Design review of a minibinder against TsaE

The binder covers an exposed strand edge of the bacterial tRNA threonylcarbamoyladenosine biosynthesis protein TsaE, along with the neighboring loops and a helical patch of acidic and hydrophobic side chains. All structures and binding effects here are computed, and only experiments could confirm them.

Target sequence: MDQAVPDSGTCRSGSPEETLAQARSLAPRFPRALILLEGPLGAGKTLWAKGFAAGLGVQRPVYSPTYTVMNHYADGPRSLFHLDLYRIGCLEELHDIGLFEIIDAGLPCLVEWPERVPQLALLPHVKVTLALPPETAADPAATTRLITWAWHPHGA

Starting binder, 82 residues: QLPEDEEARRAREILKSRGVASAPRGDARYAILPIERNGGGNFVVMKRDEDETPEEFAERIREHLRPFYPSDEEIERILRAR

Computed backbone of the complex, before any changes:
Amino acid sequence: MDQAVPDSGTCRSGSPEETLAQARSLAPRFPRALILLEGPLGAGKTLWAKGFAAGLGVQRPVYSPTYTVMNHYADGPRSLFHLDLYRIGCLEELHDIGLFEIIDAGLPCLVEWPERVPQLALLPHVKVTLALPPETAADPAATTRLITWAWHPHGA
Amino acid sequence: QLPEDEEARRAREILKSRGVASAPRGDARYAILPIERNGGGNFVVMKRDEDETPEEFAERIREHLRPFYPSDEEIERILRAR
């Protein structure tokens, strides 16, 4: 079975530890990809990003890039970029910081709030969505997340 | 044994080629800031707000860097190296 690896998947995570583990297990499959992380505020996007970075060998703390624009992690076998677009207004700002040159160089990029610049979905990417399952949406203590990923080799 | 360090240098040069300034001086909108003392390659990029003076931006940078460096003198060296 040479094609045992699917192009998409869904799992239920019952805890922060399970979210970290899912992301870590996925990372070796996409070591040079643009990753578009979607989900509402508090869904665990930065937590997922920490797990993915660990799966690529990043051992130092991964920080939310909300108050920077872009974080670069270099203590694994390759550079990893981590962006939060919540405060980004347009595609031009991404050109200004060299994101497309980074992508063209084959350096992996984790992008939170990618819907702020929907044109990113036109590039090859892995889309990762974190959501609360409907059956637990009313529980403020719920830690369960539905994690969906899909590989888009030609963009959306 | 440092192809990974070479990728970090390459990544930094890509940012510099797009005009992401190393200094929070003048009209620069972005600053590349190392967050490791020993050349490990980790950095952040910060953006100056439109209504923020260069001095206000520099102070915000100092506050962001403070957890990563043991002294204000090292932070000032980073800001002056620009």

The binder's second strand pairs with target Val69, Met70 and His72, while its first helix lies across target Phe81 and Glu101. Each step is compared with the reference, the best design up to that point.

Step 1 makes L15Q, V45L and R60H. Binder Leu15 and Val45 rest on target Met70, and binder Arg60 grazes target Tyr67. The variant is predicted to bind about as strongly, so the reference stays. Gln15 hydrogen-bonds to the target's Ile97 backbone, Leu45 meets Val69 and Ile97, and His60 hydrogen-bonds to Tyr67. These gains may just offset the lost Met70 packing.

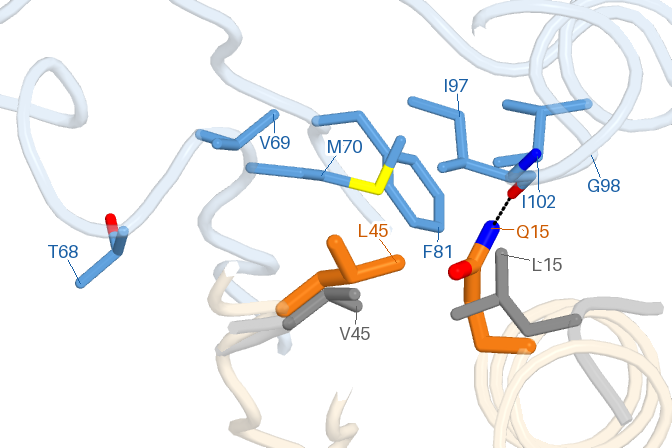
V45L and L15Q near target Val69, Met70 and Ile97, with old side chains gray, new ones orange and target residues blue. The close-ups each come from a single predicted structure, whose polar contacts are dashed; the text follows the consensus of the predictions, so the two can differ.

Step 2 tries E4K and E36L. Binder Glu4 brushes target Arg78, and Glu36 forms a salt bridge with target Arg60. The edits are predicted to leave affinity about the same and are not kept. Lys4 only skims the target loop from Ala74 to Pro77, and Leu36 has no lasting contact, suggesting that the bridge is dispensable.

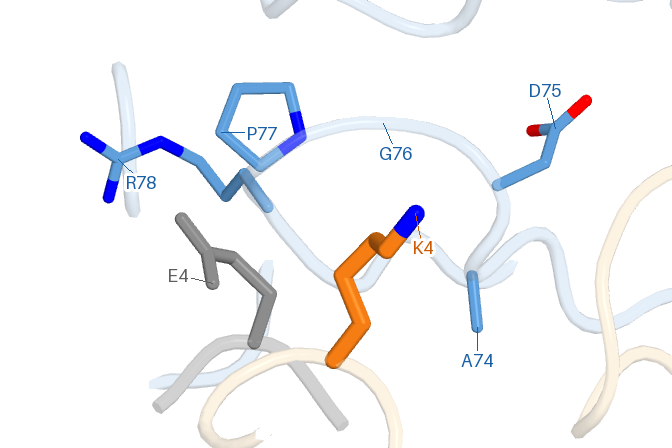
E4K beside target Ala74 through Arg78.

Step 3 introduces A23P and R25L in a binder loop, where neither original residue holds a target contact. The pair is predicted to enhance affinity and becomes the reference. The new residues also stay clear of the target, though binder Arg18 now reaches target Ile97. Proline may stiffen the loop, but the contacts offer little explanation.

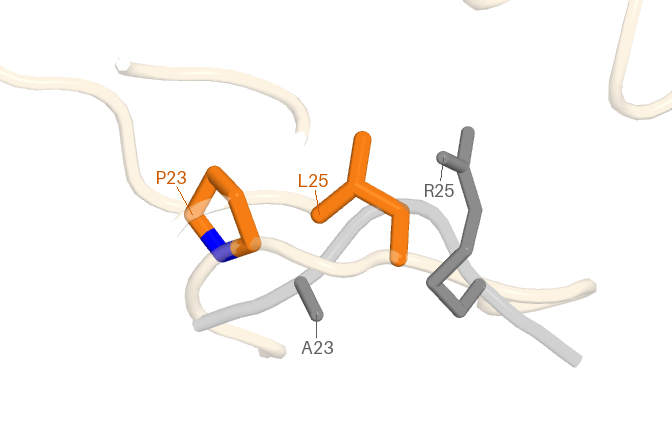
A23P and R25L, with no target residue close enough to draw.

Step 4 makes E7Y and A8Y. Binder Glu7 lies against target Arg78 and Leu107 and hydrogen-bonds to the Ser79 backbone, while Ala8 is at the fringe of His72, Ala74 and Ser79. Predicted binding drops, and the reference stands. Tyr7 hydrogen-bonds to target Arg32, and Tyr8 presses against the residues alanine only approached. Adjacent bulky rings may crowd the helix despite these contacts.

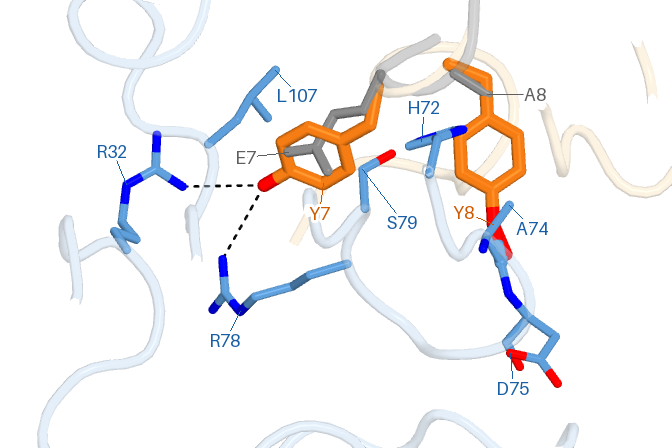
E7Y and A8Y among target Arg32, His72, Ala74 and Ser79.

Step 5 pairs K47Q with D49M. Binder Lys47 forms a salt bridge with target Glu93, as Asp49 does with target Arg87. The modeled complex is essentially unaffected, and the edits are left behind. Both bridges disappear, but so does a close approach between binder Arg60 and target Arg87, and relief of that repulsion may compensate.

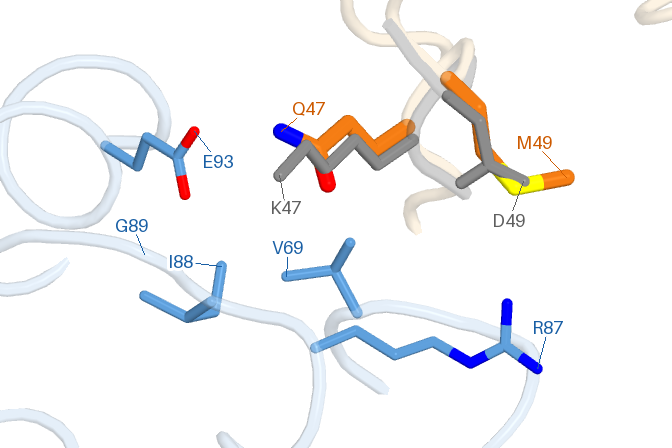
K47Q and D49M near target Val69, Arg87 and Glu93.

Step 6 tests V20T and V44E. Binder Val20 sits against target Ile97, and Val44 against Thr68 and Asn71. This variant is predicted to bind less strongly and is set aside. Thr20 largely loses Ile97, while Glu44 keeps valine's neighbors without gaining a charge partner. Either polar replacement could be costly where packing shields it from water.

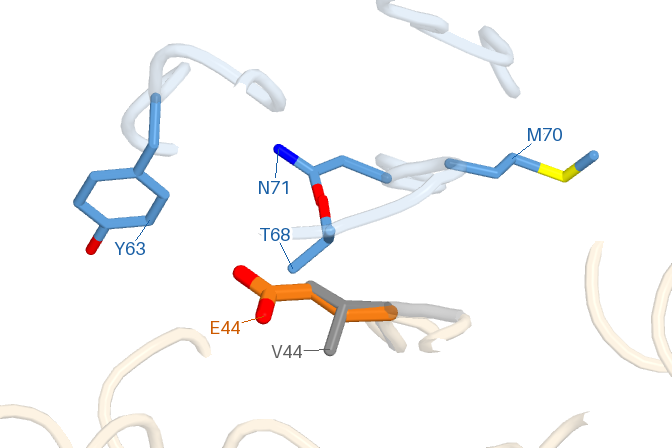
V44E beside target Tyr63, Thr68 and Asn71.

Step 7 combines R18F and K47L. Binder Arg18 lies along target Asp96 to Gly98 and pairs with Glu101, while Lys47 pairs with Glu93. Incorporating the edits is expected to reduce affinity, so the reference holds. Phe18 and Leu47 preserve the packing but lose the salt bridges. Since step 5 tolerates losing Lys47, the charge at 18 is the likelier cause.

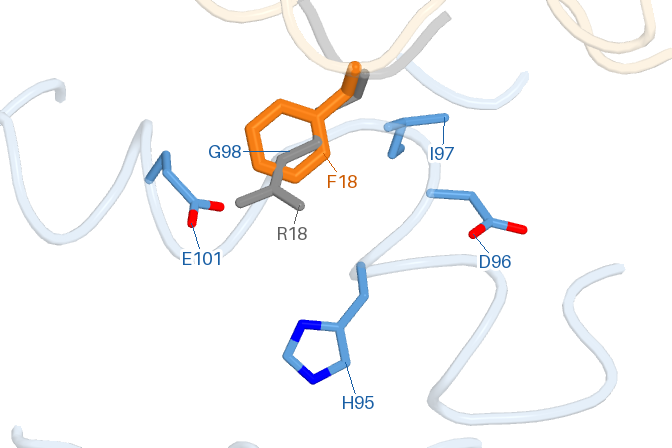
R18F against target His95 through Gly98 and Glu101.

Step 8 makes A11G and L15Y. Binder Ala11 contacts target Phe81, and Leu15 contacts Met70. The prediction classes the pair as affinity-reducing, and it is dropped. Gly11 leaves little against Phe81. Tyr15 spreads across target Met70, Phe81, Ile97 and Ile102, while binder Arg18 and Val20 lose their packing on Ile97. The ring may displace its neighbors, and glycine may loosen the helix.

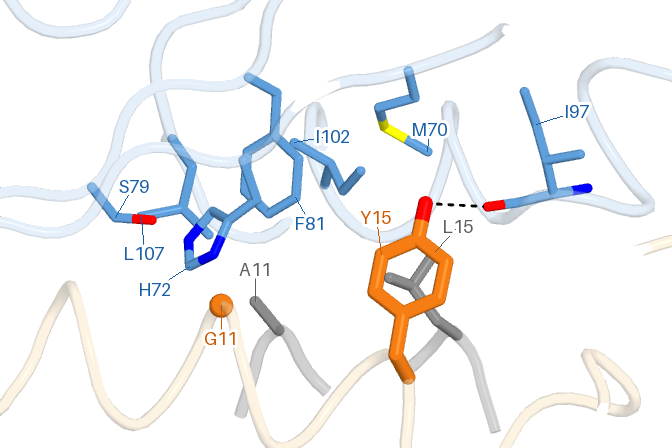
L15Y and A11G near target Met70, Phe81, Ile97 and Ile102.

Step 9 brings in Y30K and G40Y. Binder Tyr30 rests on target Ile97, and Gly40 lightly touches Ala74. Predicted binding falls sharply, leaving the reference in place. The variant has no reliable docked position, so its contacts cannot be read. Lysine may suit Ile97 poorly, or the loop may need glycine's flexibility.

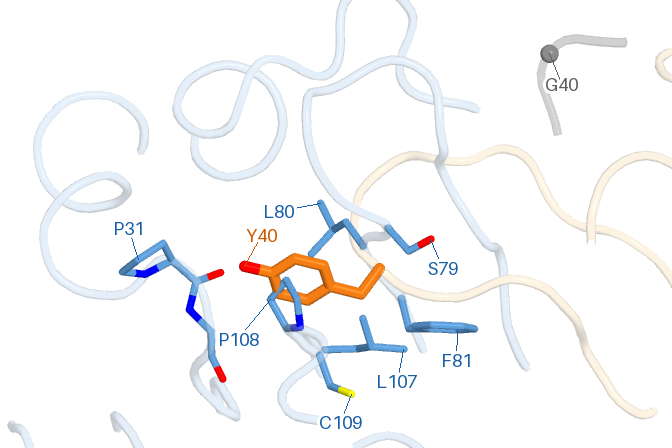
G40Y laid onto the reference's pose, near target Arg32, Ser79, Phe81 and Leu107.

Step 10 makes Y30W and N42D. Binder Tyr30 leans on target Ile97, and Asn42 hydrogen-bonds to the Ala74 backbone. The modeled complex is stabilized, and this becomes the reference. Trp30 extends to target Val69 and Glu93. Asp42 keeps the hydrogen bond, meets Tyr73 and adds a salt bridge with target Arg60. Both the broader ring and the new charge plausibly help.

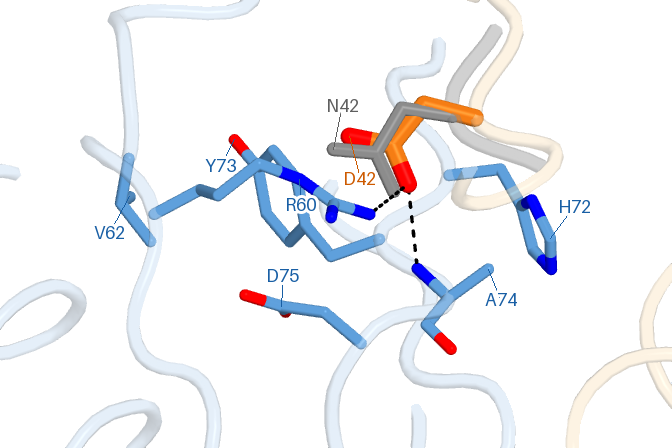
N42D among target Arg60, Tyr73 and Ala74.

Step 11 tries I14K and F43T. Binder Ile14 fits against target Gly98, Glu101 and Ile102, and Phe43 against His72 and Phe81. The variant is expected to bind far less strongly and is rejected. Lys14 retains only Glu101, Thr43 keeps only its backbone pairing with His72, and binder Ala11 loses Phe81. Dismantling this hydrophobic cluster is the likely cause.

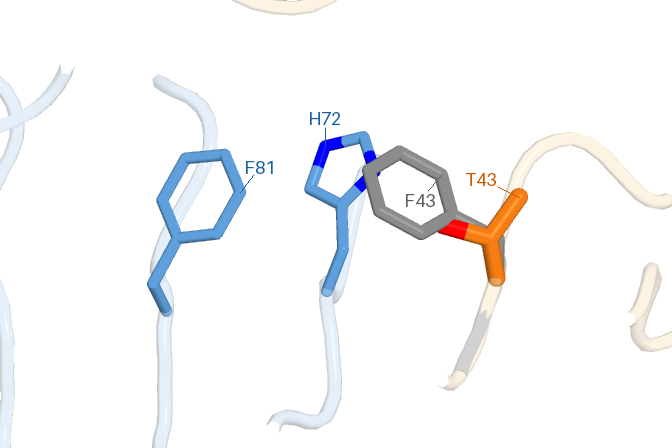
F43T beside target His72 and Phe81.

Step 12 pairs E4H with E7Y. Binder Glu4 skims target Ala74 and Gly76, while Glu7 bonds with the Arg78 side chain and Ser79 backbone. The edits should leave predicted affinity about level, and the reference stays. His4 remains peripheral. Tyr7 contacts target Pro77, Arg78 and Leu107 and hydrogen-bonds to Arg78. This tolerance points toward Tyr8, or the two rings together, as the trouble in step 4.

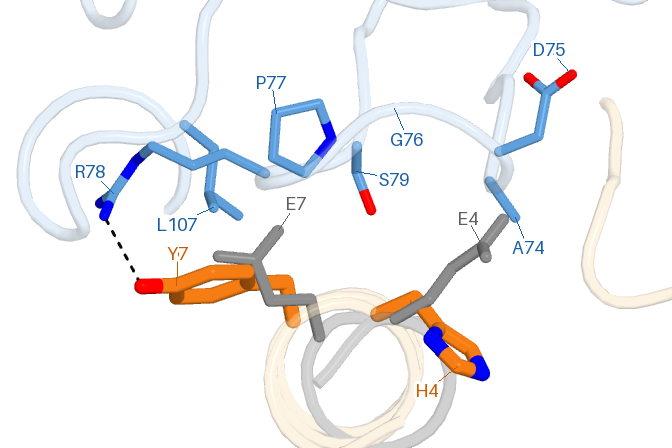
E7Y and E4H along target Ala74 through Ser79 and Leu107.

Step 13 combines E4R, R18K and D42E. Binder Glu4 hardly engages the target, Arg18 pairs with target Glu101, and Asp42 with target Arg60. The set is predicted to enhance affinity and becomes the reference. Arg4 hydrogen-bonds to the target backbone at Ala74, Gly76, Pro77 and Ser79. Lys18 and Glu42 preserve their bridges, although Glu42 lies near the like-charged target Asp75. Arginine's grip on the loop, which lysine and histidine never achieve, is an appealing explanation, but it is not tested alone.

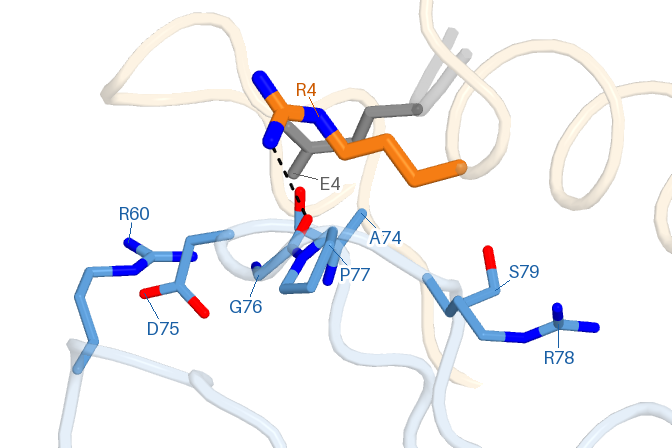
E4R against the target loop from Ala74 to Ser79.

Step 14 makes E36V and P67Q. Neither binder Glu36 nor Pro67 has a persistent target contact in this reference. Computed binding drops, so neither edit is kept. Val36 touches target Arg60, Gln67 stays free, and binder Arg4 loses its hold on target Ala74 and Arg78. The local contacts do not account for this distant change.

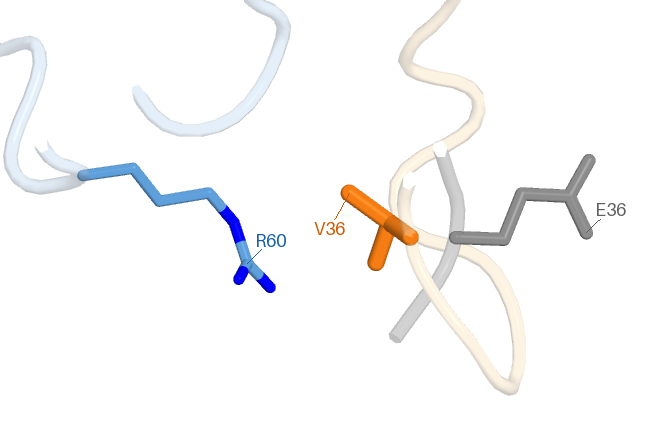
E36V beside target Arg60.

Step 15 tests V45I and F68H. Binder Val45 pairs with the target strand and rests on Met70, while Phe68 lies against target Tyr63. The modeled complex is strongly destabilized, and the reference stands. Both replacements keep those partners, but binder Arg4 loses target Ala74 and Ser79. The size of the drop is unexplained, though polar histidine or a tight fit for isoleucine could contribute.

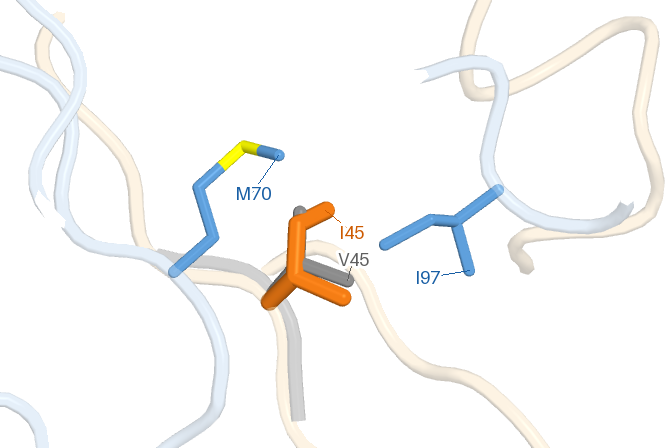
V45I near target Met70 and Ile97.

Step 16 makes W30Q and R60E. Binder Trp30 covers target Val69, Glu93, Asp96 and Ile97. Binder Arg60 hydrogen-bonds to the target's Tyr67 backbone and lies near Arg87. The variant is predicted to bind about as strongly and is not adopted. Gln30 keeps only Ile97, while Glu60 turns repulsion from Arg87 into a salt bridge. A loss and a gain may be canceling.

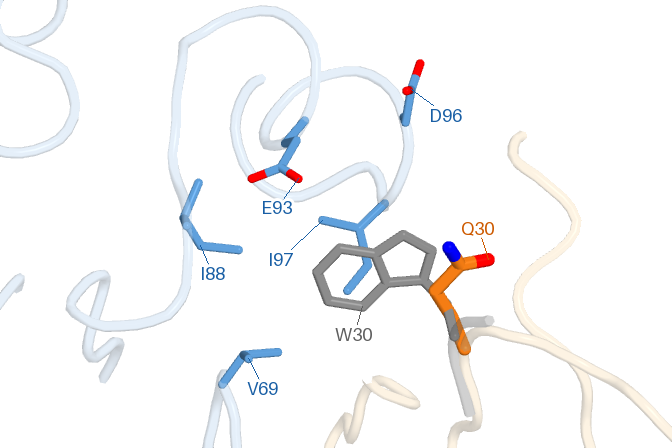
W30Q near target Val69, Glu93, Asp96 and Ile97.

Step 17 introduces N38P and E42D. Binder Asn38 grazes target Arg60, while Glu42 pairs with that arginine and rests on Tyr73 and Ala74. The edits are expected to reduce affinity and are discarded. Pro38 stays marginal, and Asp42 keeps the bridge but loses packing on Ala74. Binder Arg4 again loses target Ala74 and Ser79. The longer glutamate may help seat this region, or proline may distort the binder loop.

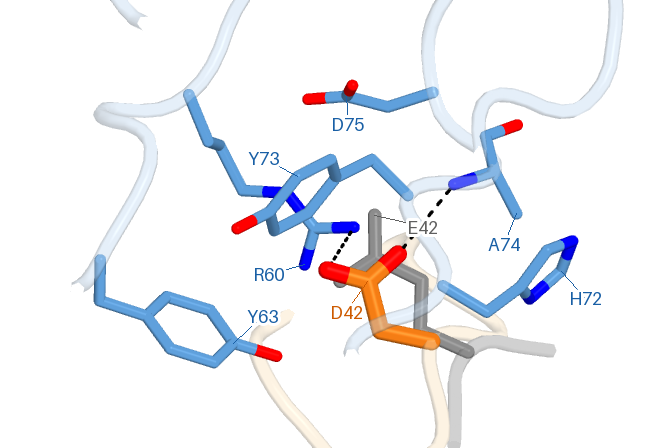
E42D among target Arg60, Tyr73, Ala74 and Asp75.

The best design is the one from step 13, predicted to bind far better than the start. It carries E4R, R18K, A23P, R25L, Y30W and N42E, and its modeled interface is confident.

Final binder: QLPRDEEARRAREILKSKGVASPPLGDARWAILPIERNGGGEFVVMKRDEDETPEEFAERIREHLRPFYPSDEEIERILRAR

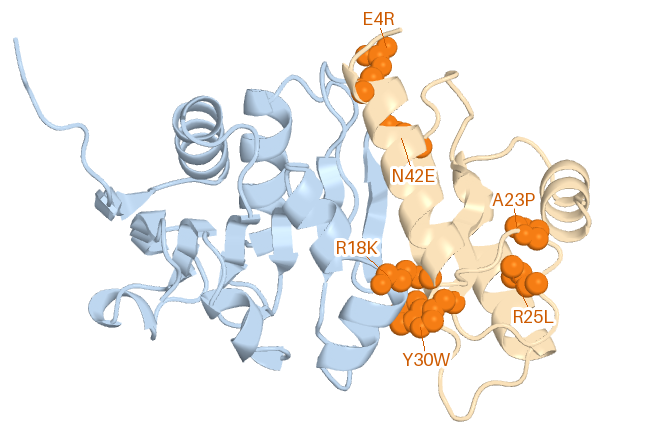
The final complex, with the target pale blue, the binder pale orange and side chains that differ from the start as orange spheres.

Because every step bundles edits, preferences at single positions remain inferences. The predictions favor a binder that pairs its strand at 43 to 45 with target Val69, Met70 and His72 and surrounds that pairing with hydrophobic side chains. Binder Ala11 and Phe43 meet target Phe81, Ile14 meets Ile102, Val20 and Trp30 meet Ile97, Val44 meets Thr68, and Phe68 meets Tyr63.

Around this core, the predictions favor arginine at binder position 4 for the target's Ala74 to Ser79 loop, a positive charge at 18 for Glu101, and an acid at 42, perhaps best glutamate, for target Arg60. The binder's salt bridges from 36, 47 and 49 look more negotiable, and glutamate at 60 is worth testing with Trp30 retained. The models argue against polar replacements at 14, 20, 43, 44 and 68, against losing Gly40, and against crowding the first helix with rings at 8 or 15, even where those rings add contacts.